# Reading the interface between a nanobody and ThiS

The surface this nanobody covers on ThiS, a thiamine biosynthesis protein from Burkholderiales, runs from the strands near the start of the chain, across a proline-containing loop, to the end of a short helix. It mixes nonpolar leucines and prolines with polar glutamines, histidines and an aspartate. Nothing here comes from binding experiments: every structure and outcome is computed.

Target sequence: MSTHIQIFLDDQALSLPAPLSLADLLQAHQRAPESVATALNGMFVAREARAQTQLAHGDAVLLFKAIVGG

Starting nanobody: QVQLQESGGGLVQAGGSLRLSCAASGNTSNIVWMGWYRQAPGKERELVAGIWGGGTIGYADSVKGRFTISRDNAKNTVYLQMNSLKPEDTAVYYCAVDVLLPSLGGLPYDYWGQGTQVTVSS

Modelled complex:
Amino acid sequence: MSTHIQIFLDDQALSLPAPLSLADLLQAHQRAPESVATALNGMFVAREARAQTQLAHGDAVLLFKAIVGG
Amino acid sequence: QVQLQESGGGLVQAGGSLRLSCAASGNTSNIVWMGWYRQAPGKERELVAGIWGGGTIGYADSVKGRFTISRDNAKNTVYLQMNSLKPEDTAVYYCAVDVLLPSLGGLPYDYWGQGTQVTVSS
């Protein structure tokens, strides 16, 4: 049985080994934590919560440009 | 183009320990995950342990508490410390890495080592 899960990053399906956190996903894609805002399944996830946010099969992650000063 | 070199396998008595190493070379900057699989004769290959670049670690239930995965990012090397070995741990152990390939739009791609035999005698 595979231990990979499928998740979606901005509409792209990815098959990735589990367990993984939202922070792992961003680091794997070389995204500086401060450079993006993230939503998981439509709900904002604060930068500080990413390492404790485990991803599950079928999860949808959206990345947004981080807003600085505005 | 990632090449993997496993080492550390061998014959050991039950209750003993071995430490496997897997050194990655080539274009290693895109390695995002490193891990170990094993395959016993007549069985499907199973994931034993894996570690993300960010530090998240996973283990198969059958090895939790006995095996420890670690990673030396400076050496691009992943280790599997196997303690309290049992005859049922006998298998070929394969190192694997996942990379994100820019030519594939950042999709994951995996590379595999040739495997190292671990034999645990009772």

Numbering is sequential along each chain, without an antibody scheme. Mutations always belong to the binder, whose binding loops are CDR1, CDR2 and CDR3. Each design is built on and compared with the template, the best design so far.

## 1. W52D + D98T

Does W52D + D98T make the binder less effective?

Prediction: Yes, less effective.

In the template, W52 of CDR2 lies against target L16, P17, L20 and D24 and hydrogen-bonds to the backbone of P17 and P19. D98 of CDR3 also rests on P17. The variant has no reliable pose. Replacing a broad indole with a small charge near target D24 seems costly, but this pair cannot separate the mutations.

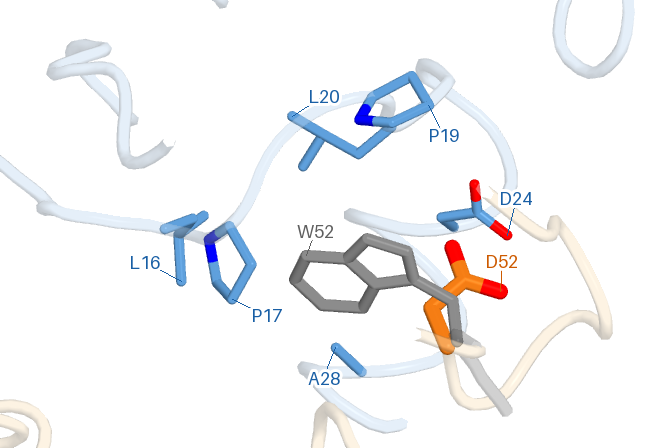
W52D, laid onto the earlier design's pose, near target L16, P17, P19, L20, D24 and A28, with the old side chain gray, the new one orange and target residues blue. Each close-up shows one of several predicted models, with close polar atoms joined by dashes; the discussion ignores those that don't recur across predictions.

## 2. G58T

How does G58T fare against the template?

Prediction: It fares worse.

G58 in CDR2 only grazes target P19. With threonine there, the complex cannot be modelled confidently. A side chain that branches so near the backbone may fit poorly, though no contacts are available to confirm this.

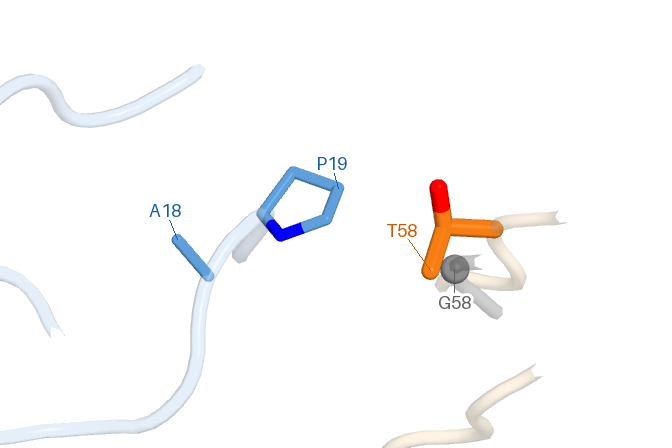
G58T beside target A18 and P19.

## 3. G58K + L107I

Is G58K + L107I the better binder?

Prediction: No, it is worse.

A long, charged lysine replaces the glycine near target P19, while CDR3's L107, which leans on target Q12, changes its branching. The binding pose becomes uncertain, and either mutation could be responsible.

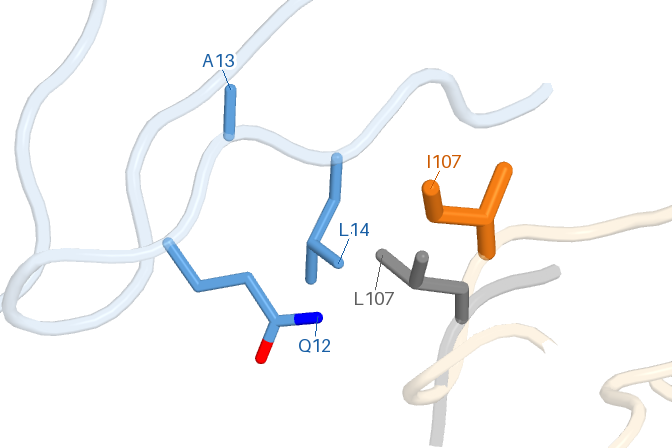
L107I near target Q12, A13 and L14.

## 4. G54K + L107F

Does G54K + L107F improve binding?

Prediction: No, it makes binding worse.

G54 in CDR2 skims target D24 and Q27. Lysine could in principle pair with that aspartate, and phenylalanine offers target Q12 more surface than leucine does. No dependable pose emerges, however, so the cause stays unknown. The starting design remains the template.

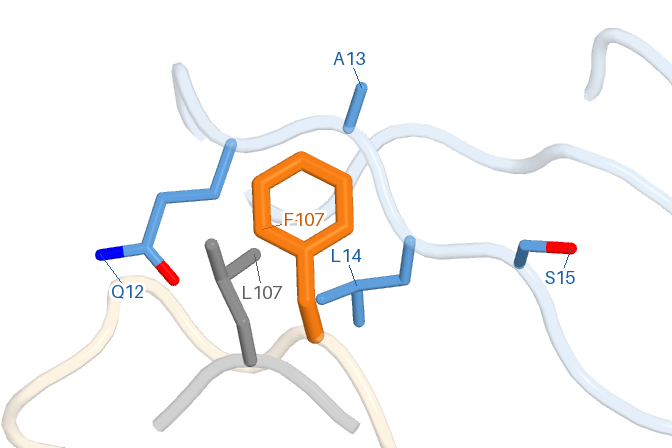
L107F near target Q12, A13, L14 and S15.

## 5. P108Y

Should we worry that P108Y might harm binding?

Prediction: No, it should enhance it.

P108 in CDR3 contacts target L16. Tyrosine keeps that contact, reaches L14 and hydrogen-bonds to H29, while the binder's L107 lets go of target Q12. A ring for the leucines and a hydroxyl for the histidine plausibly suit this mixed patch. This design becomes the template.

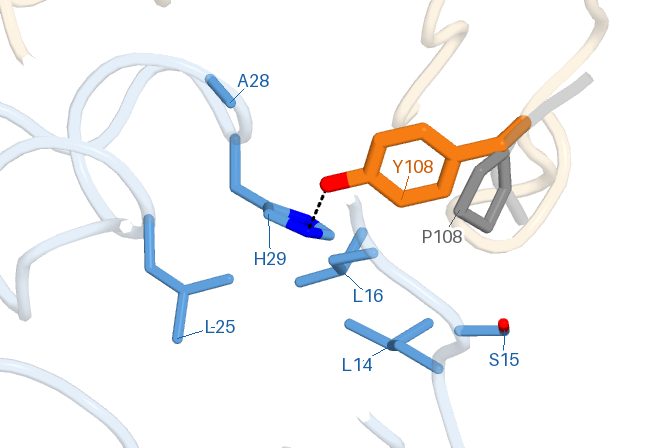
P108Y among target L14, S15, L16, L25, A28 and H29.

## 6. W33Y + D98T

Does W33Y + D98T make the binder less effective?

Prediction: No, more effective.

Y33 in CDR1 sits on target P17 as the tryptophan did. D98 hardly reaches that proline in the current template, but T98 settles against it. Elsewhere, framework Y37 meets target T3, and CDR3's D110 gains a hydrogen bond to target H4. Both mutations carry forward, with the credit undivided.

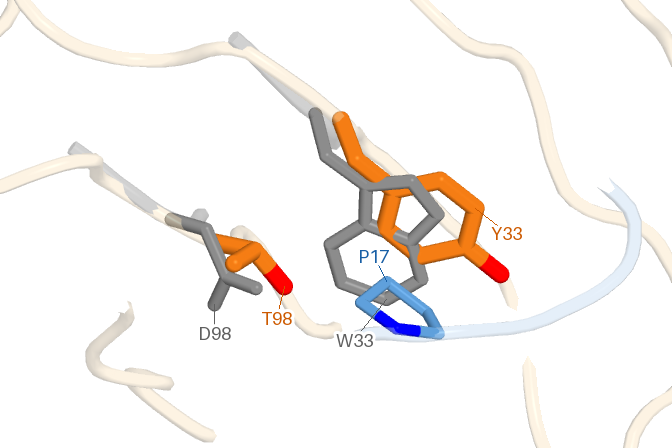
W33Y and D98T around target P17.

## 7. T98D

How does T98D fare against the template?

Prediction: It fares far worse.

The restored aspartate only brushes target H4 and P17. The binder's D110 loses its bond to H4, Y108 stops packing against target H29, and L47 replaces Y37 at target T3. This reversal isolates the value of T98. Its small, uncharged side chain probably suits the proline ring better than a carboxylate, which prefers water.

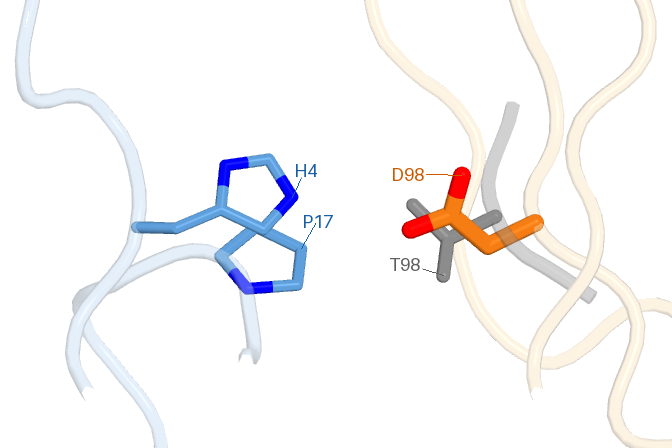
T98D near target H4 and P17.

## 8. G58N

Is G58N the better binder?

Prediction: Yes, it is better.

Asparagine makes real contact with target P19, which glycine scarcely reached. The binder's W52, T56 and L100 gain packing against target A28, D24 and Q30, respectively. In exchange, W52 gives up target L16 and its backbone bond to P17, and the binder's G53 loses a bond to target Q27.

Asparagine branches farther out than threonine, which may help it fit, although threonine was tested on an earlier template. N58 is kept.

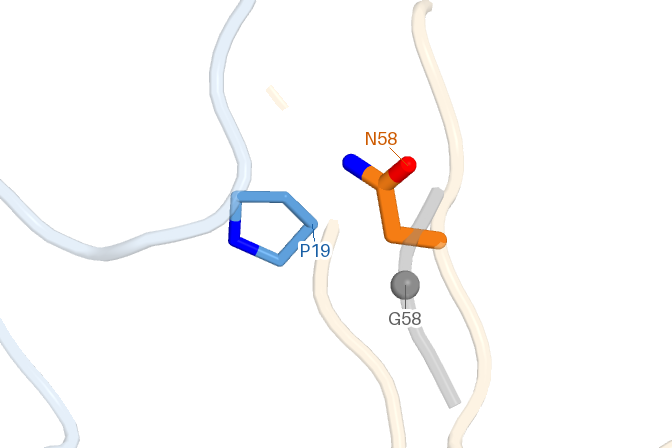
G58N beside target P19.

## 9. T98L

Does T98L improve binding?

Prediction: No, it makes binding much worse.

T98 nestles against target P17, whereas the leucine variant finds no convincing pose. Since aspartate also does poorly, the position seems to need a side chain that is both compact and uncharged. Extra hydrophobic bulk does not appear to help.

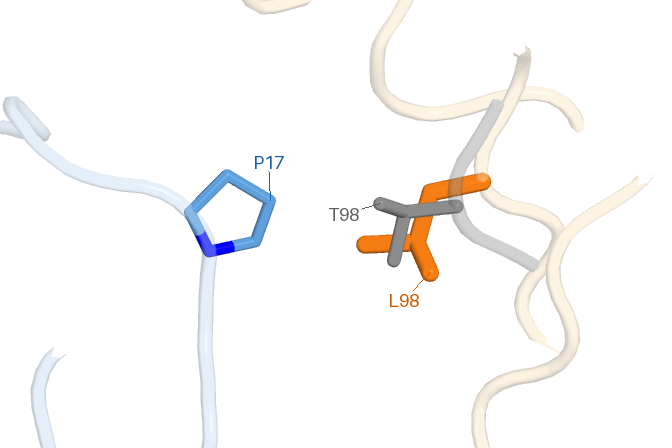
T98L beside target P17.

## 10. L100F + G106D

Should we worry that L100F + G106D might harm binding?

Prediction: No, it should strengthen it.

Both positions are in CDR3. F100 covers target H29 and Q30, as leucine did. G106 was only lightly touching target L14 and H29, but D106 packs against H29, hydrogen-bonds to it and uses its backbone to bond with target Q12. The binder's L107 loses its packing against Q12.

An aromatic face and a carboxylate are both reasonable partners for histidine. The pair joins the template.

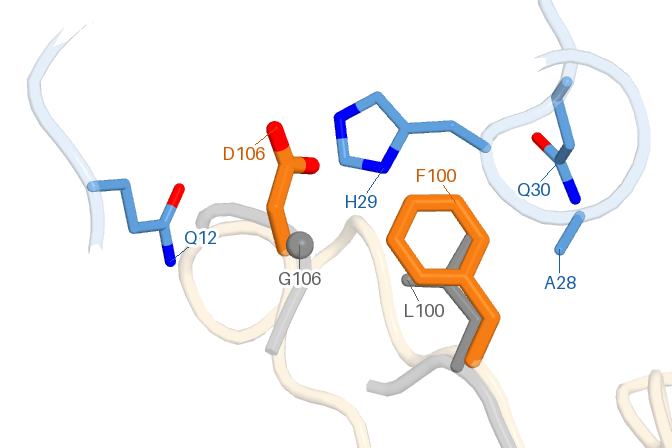
L100F and G106D near target Q12, A28, H29 and Q30.

## 11. Y33L + Y108H

Does Y33L + Y108H make the binder less effective?

Prediction: Yes, far less effective.

Y33 rests on target P17, and Y108 now spans target L14, L16, A28 and H29, bonding to both the side chain and backbone of H29. Leucine has no ring, and histidine is shorter and more polar than tyrosine. No trustworthy pose survives, so the damage cannot be apportioned.

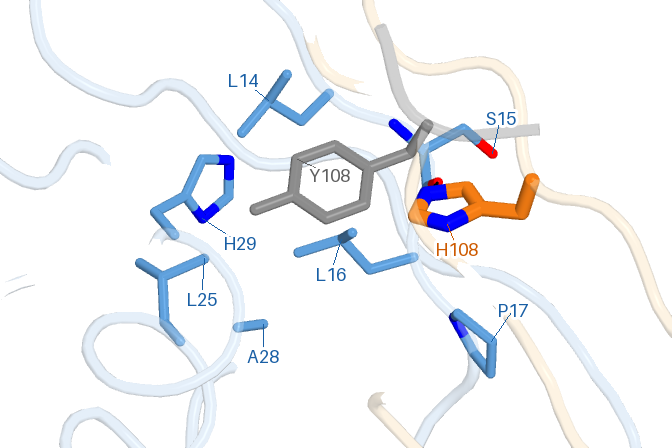
Y108H near target L14, S15, L16, P17, L25, A28 and H29.

## 12. F100L

How does F100L fare against the template?

Prediction: It fares worse.

Leucine holds on to target H29 but loses Q30. The binder's D106 also loses its hydrogen bonds to target Q12 and H29, and W52 leaves target A28. Phenylalanine therefore contributes in its own right, perhaps by positioning CDR3 so that D106 can bond.

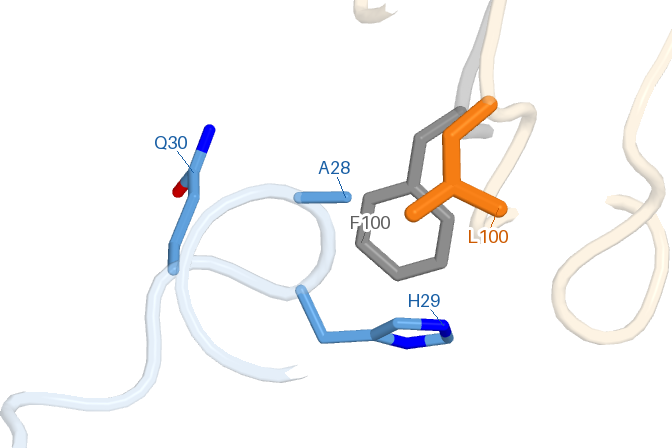
F100L near target A28, H29 and Q30.

## 13. F100G + D110F

Is F100G + D110F the better binder?

Prediction: No, it is far worse.

G100 has no lasting contact in place of the ring on target H29 and Q30. F110 packs against target H4 and P17 but cannot make aspartate's hydrogen bond to H4.

The binder's P102 and Y108 pick up contacts with target Q30 and the A28 backbone, while W52, T98 and D106 lose theirs with target A28, P17 and Q12. Removing the F100 ring probably matters, but the effect of F110 is not isolated.

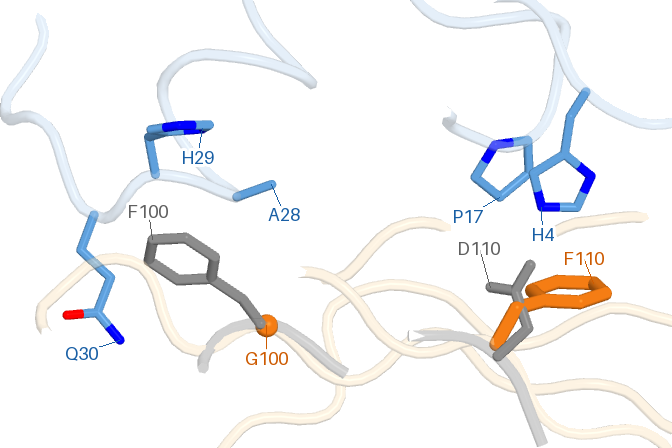
D110F and F100G near target H4, P17, A28, H29 and Q30.

## 14. P102F + D106S

Does P102F + D106S improve binding?

Prediction: No, it makes binding worse.

F102 in CDR3 stays as marginal to target Q30 as proline was. S106 retains the hydrogen bonds to target Q12 and H29 but no longer packs against H29, and the binder's G105 loses its backbone bond to Q12. Either the smaller serine or the loss of proline's rigidity could loosen the loop.

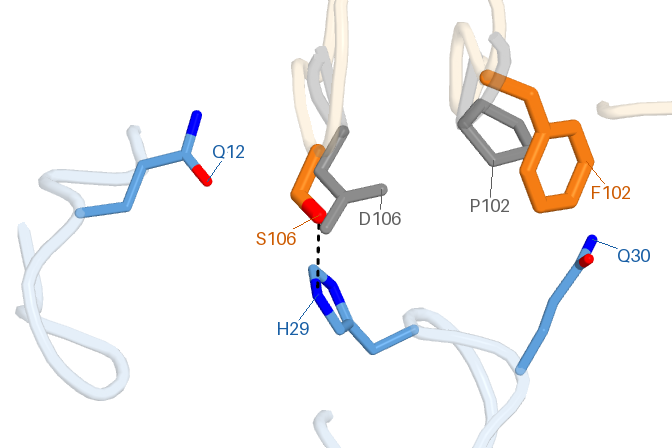
D106S and P102F near target Q12, H29 and Q30.

## 15. Y33L + G53R

Should we worry that Y33L + G53R might harm binding?

Prediction: Yes, binding should worsen sharply.

L33 still meets target P17. In CDR2, G53 grazed target Q27, and arginine merely extends that light touch to A28 and Q30. The binder's L47 and Y108 gain target P19 and P17, but F100 loses target Q30, D106 its bond to Q12, and Y108 its contact with L14. CDR3 appears to shift, though we cannot say which mutation moves it.

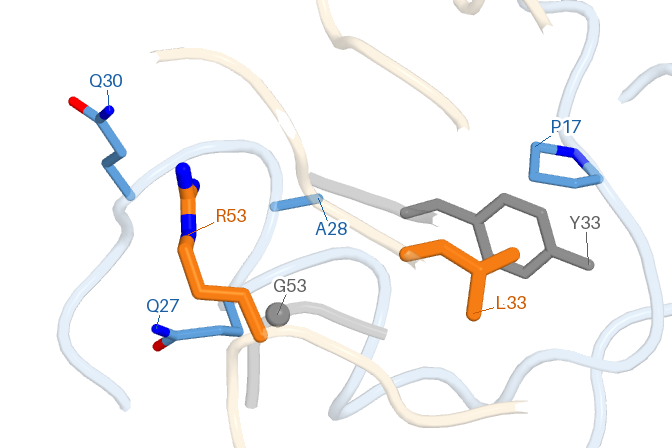
G53R and Y33L near target P17, Q27, A28 and Q30.

## 16. N58Q + F100L

Does N58Q + F100L make the binder less effective?

Prediction: Yes, far less effective.

Q58 contacts target P19 just as asparagine did. L100 again loses target Q30, with the same losses at the binder's W52 and D106 as in design 12. The larger drop suggests that the longer glutamine adds a cost, which the contacts do not explain.

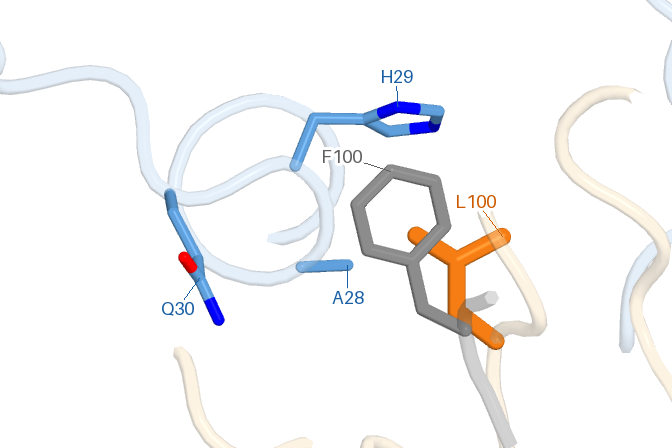
F100L near target A28, H29 and Q30.

## The best design

Design 10 is the best overall, carrying W33Y + G58N + D98T + L100F + G106D + P108Y. It is predicted to bind far better than the starting nanobody, with a confidently modelled interface.

Final sequence: QVQLQESGGGLVQAGGSLRLSCAASGNTSNIVYMGWYRQAPGKERELVAGIWGGGTINYADSVKGRFTISRDNAKNTVYLQMNSLKPEDTAVYYCAVTVFLPSLGDLYYDYWGQGTQVTVSS

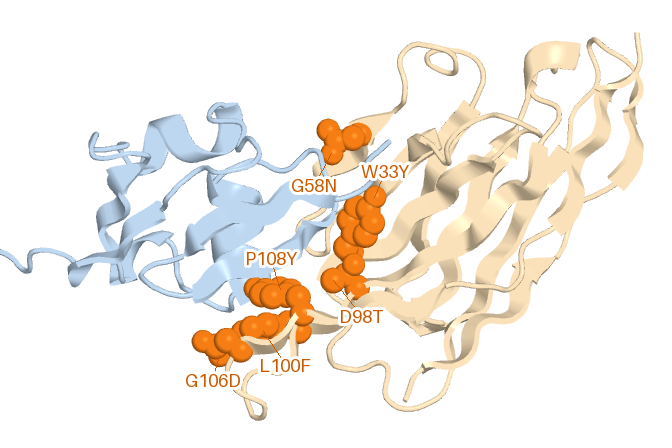
The final complex, with the target pale blue, the binder pale orange and side chains that differ from the start as orange spheres.

## What ThiS wants from a binder

Around target H29, the predictions favor aromatic packing combined with hydrogen bonds. The binder's Y108 bridges the target's strand leucines and helix, and F100 covers H29 and Q30. Binder D106 bonds to H29 and, along with G105, to target Q12, though its benefit is never isolated.

At the target's prolines, they favor a close fit: compact, uncharged T98 beside Y33 on P17, and N58 on P19. The binder's W52 spans the proline loop and helix, with T56 bonding to target D24. Toward the start of the target chain, binder D110 bonds to H4, while framework Y37 and E44 meet T3 and M1.

The clearest substitutions to avoid are aspartate or leucine at binder position 98, leucine at 100 and, at least in the starting design, threonine at 58. Removing the rings at 33 or 52, shrinking Y108, or adding long positive side chains to CDR2 is also disfavored, although that evidence comes only from paired mutations.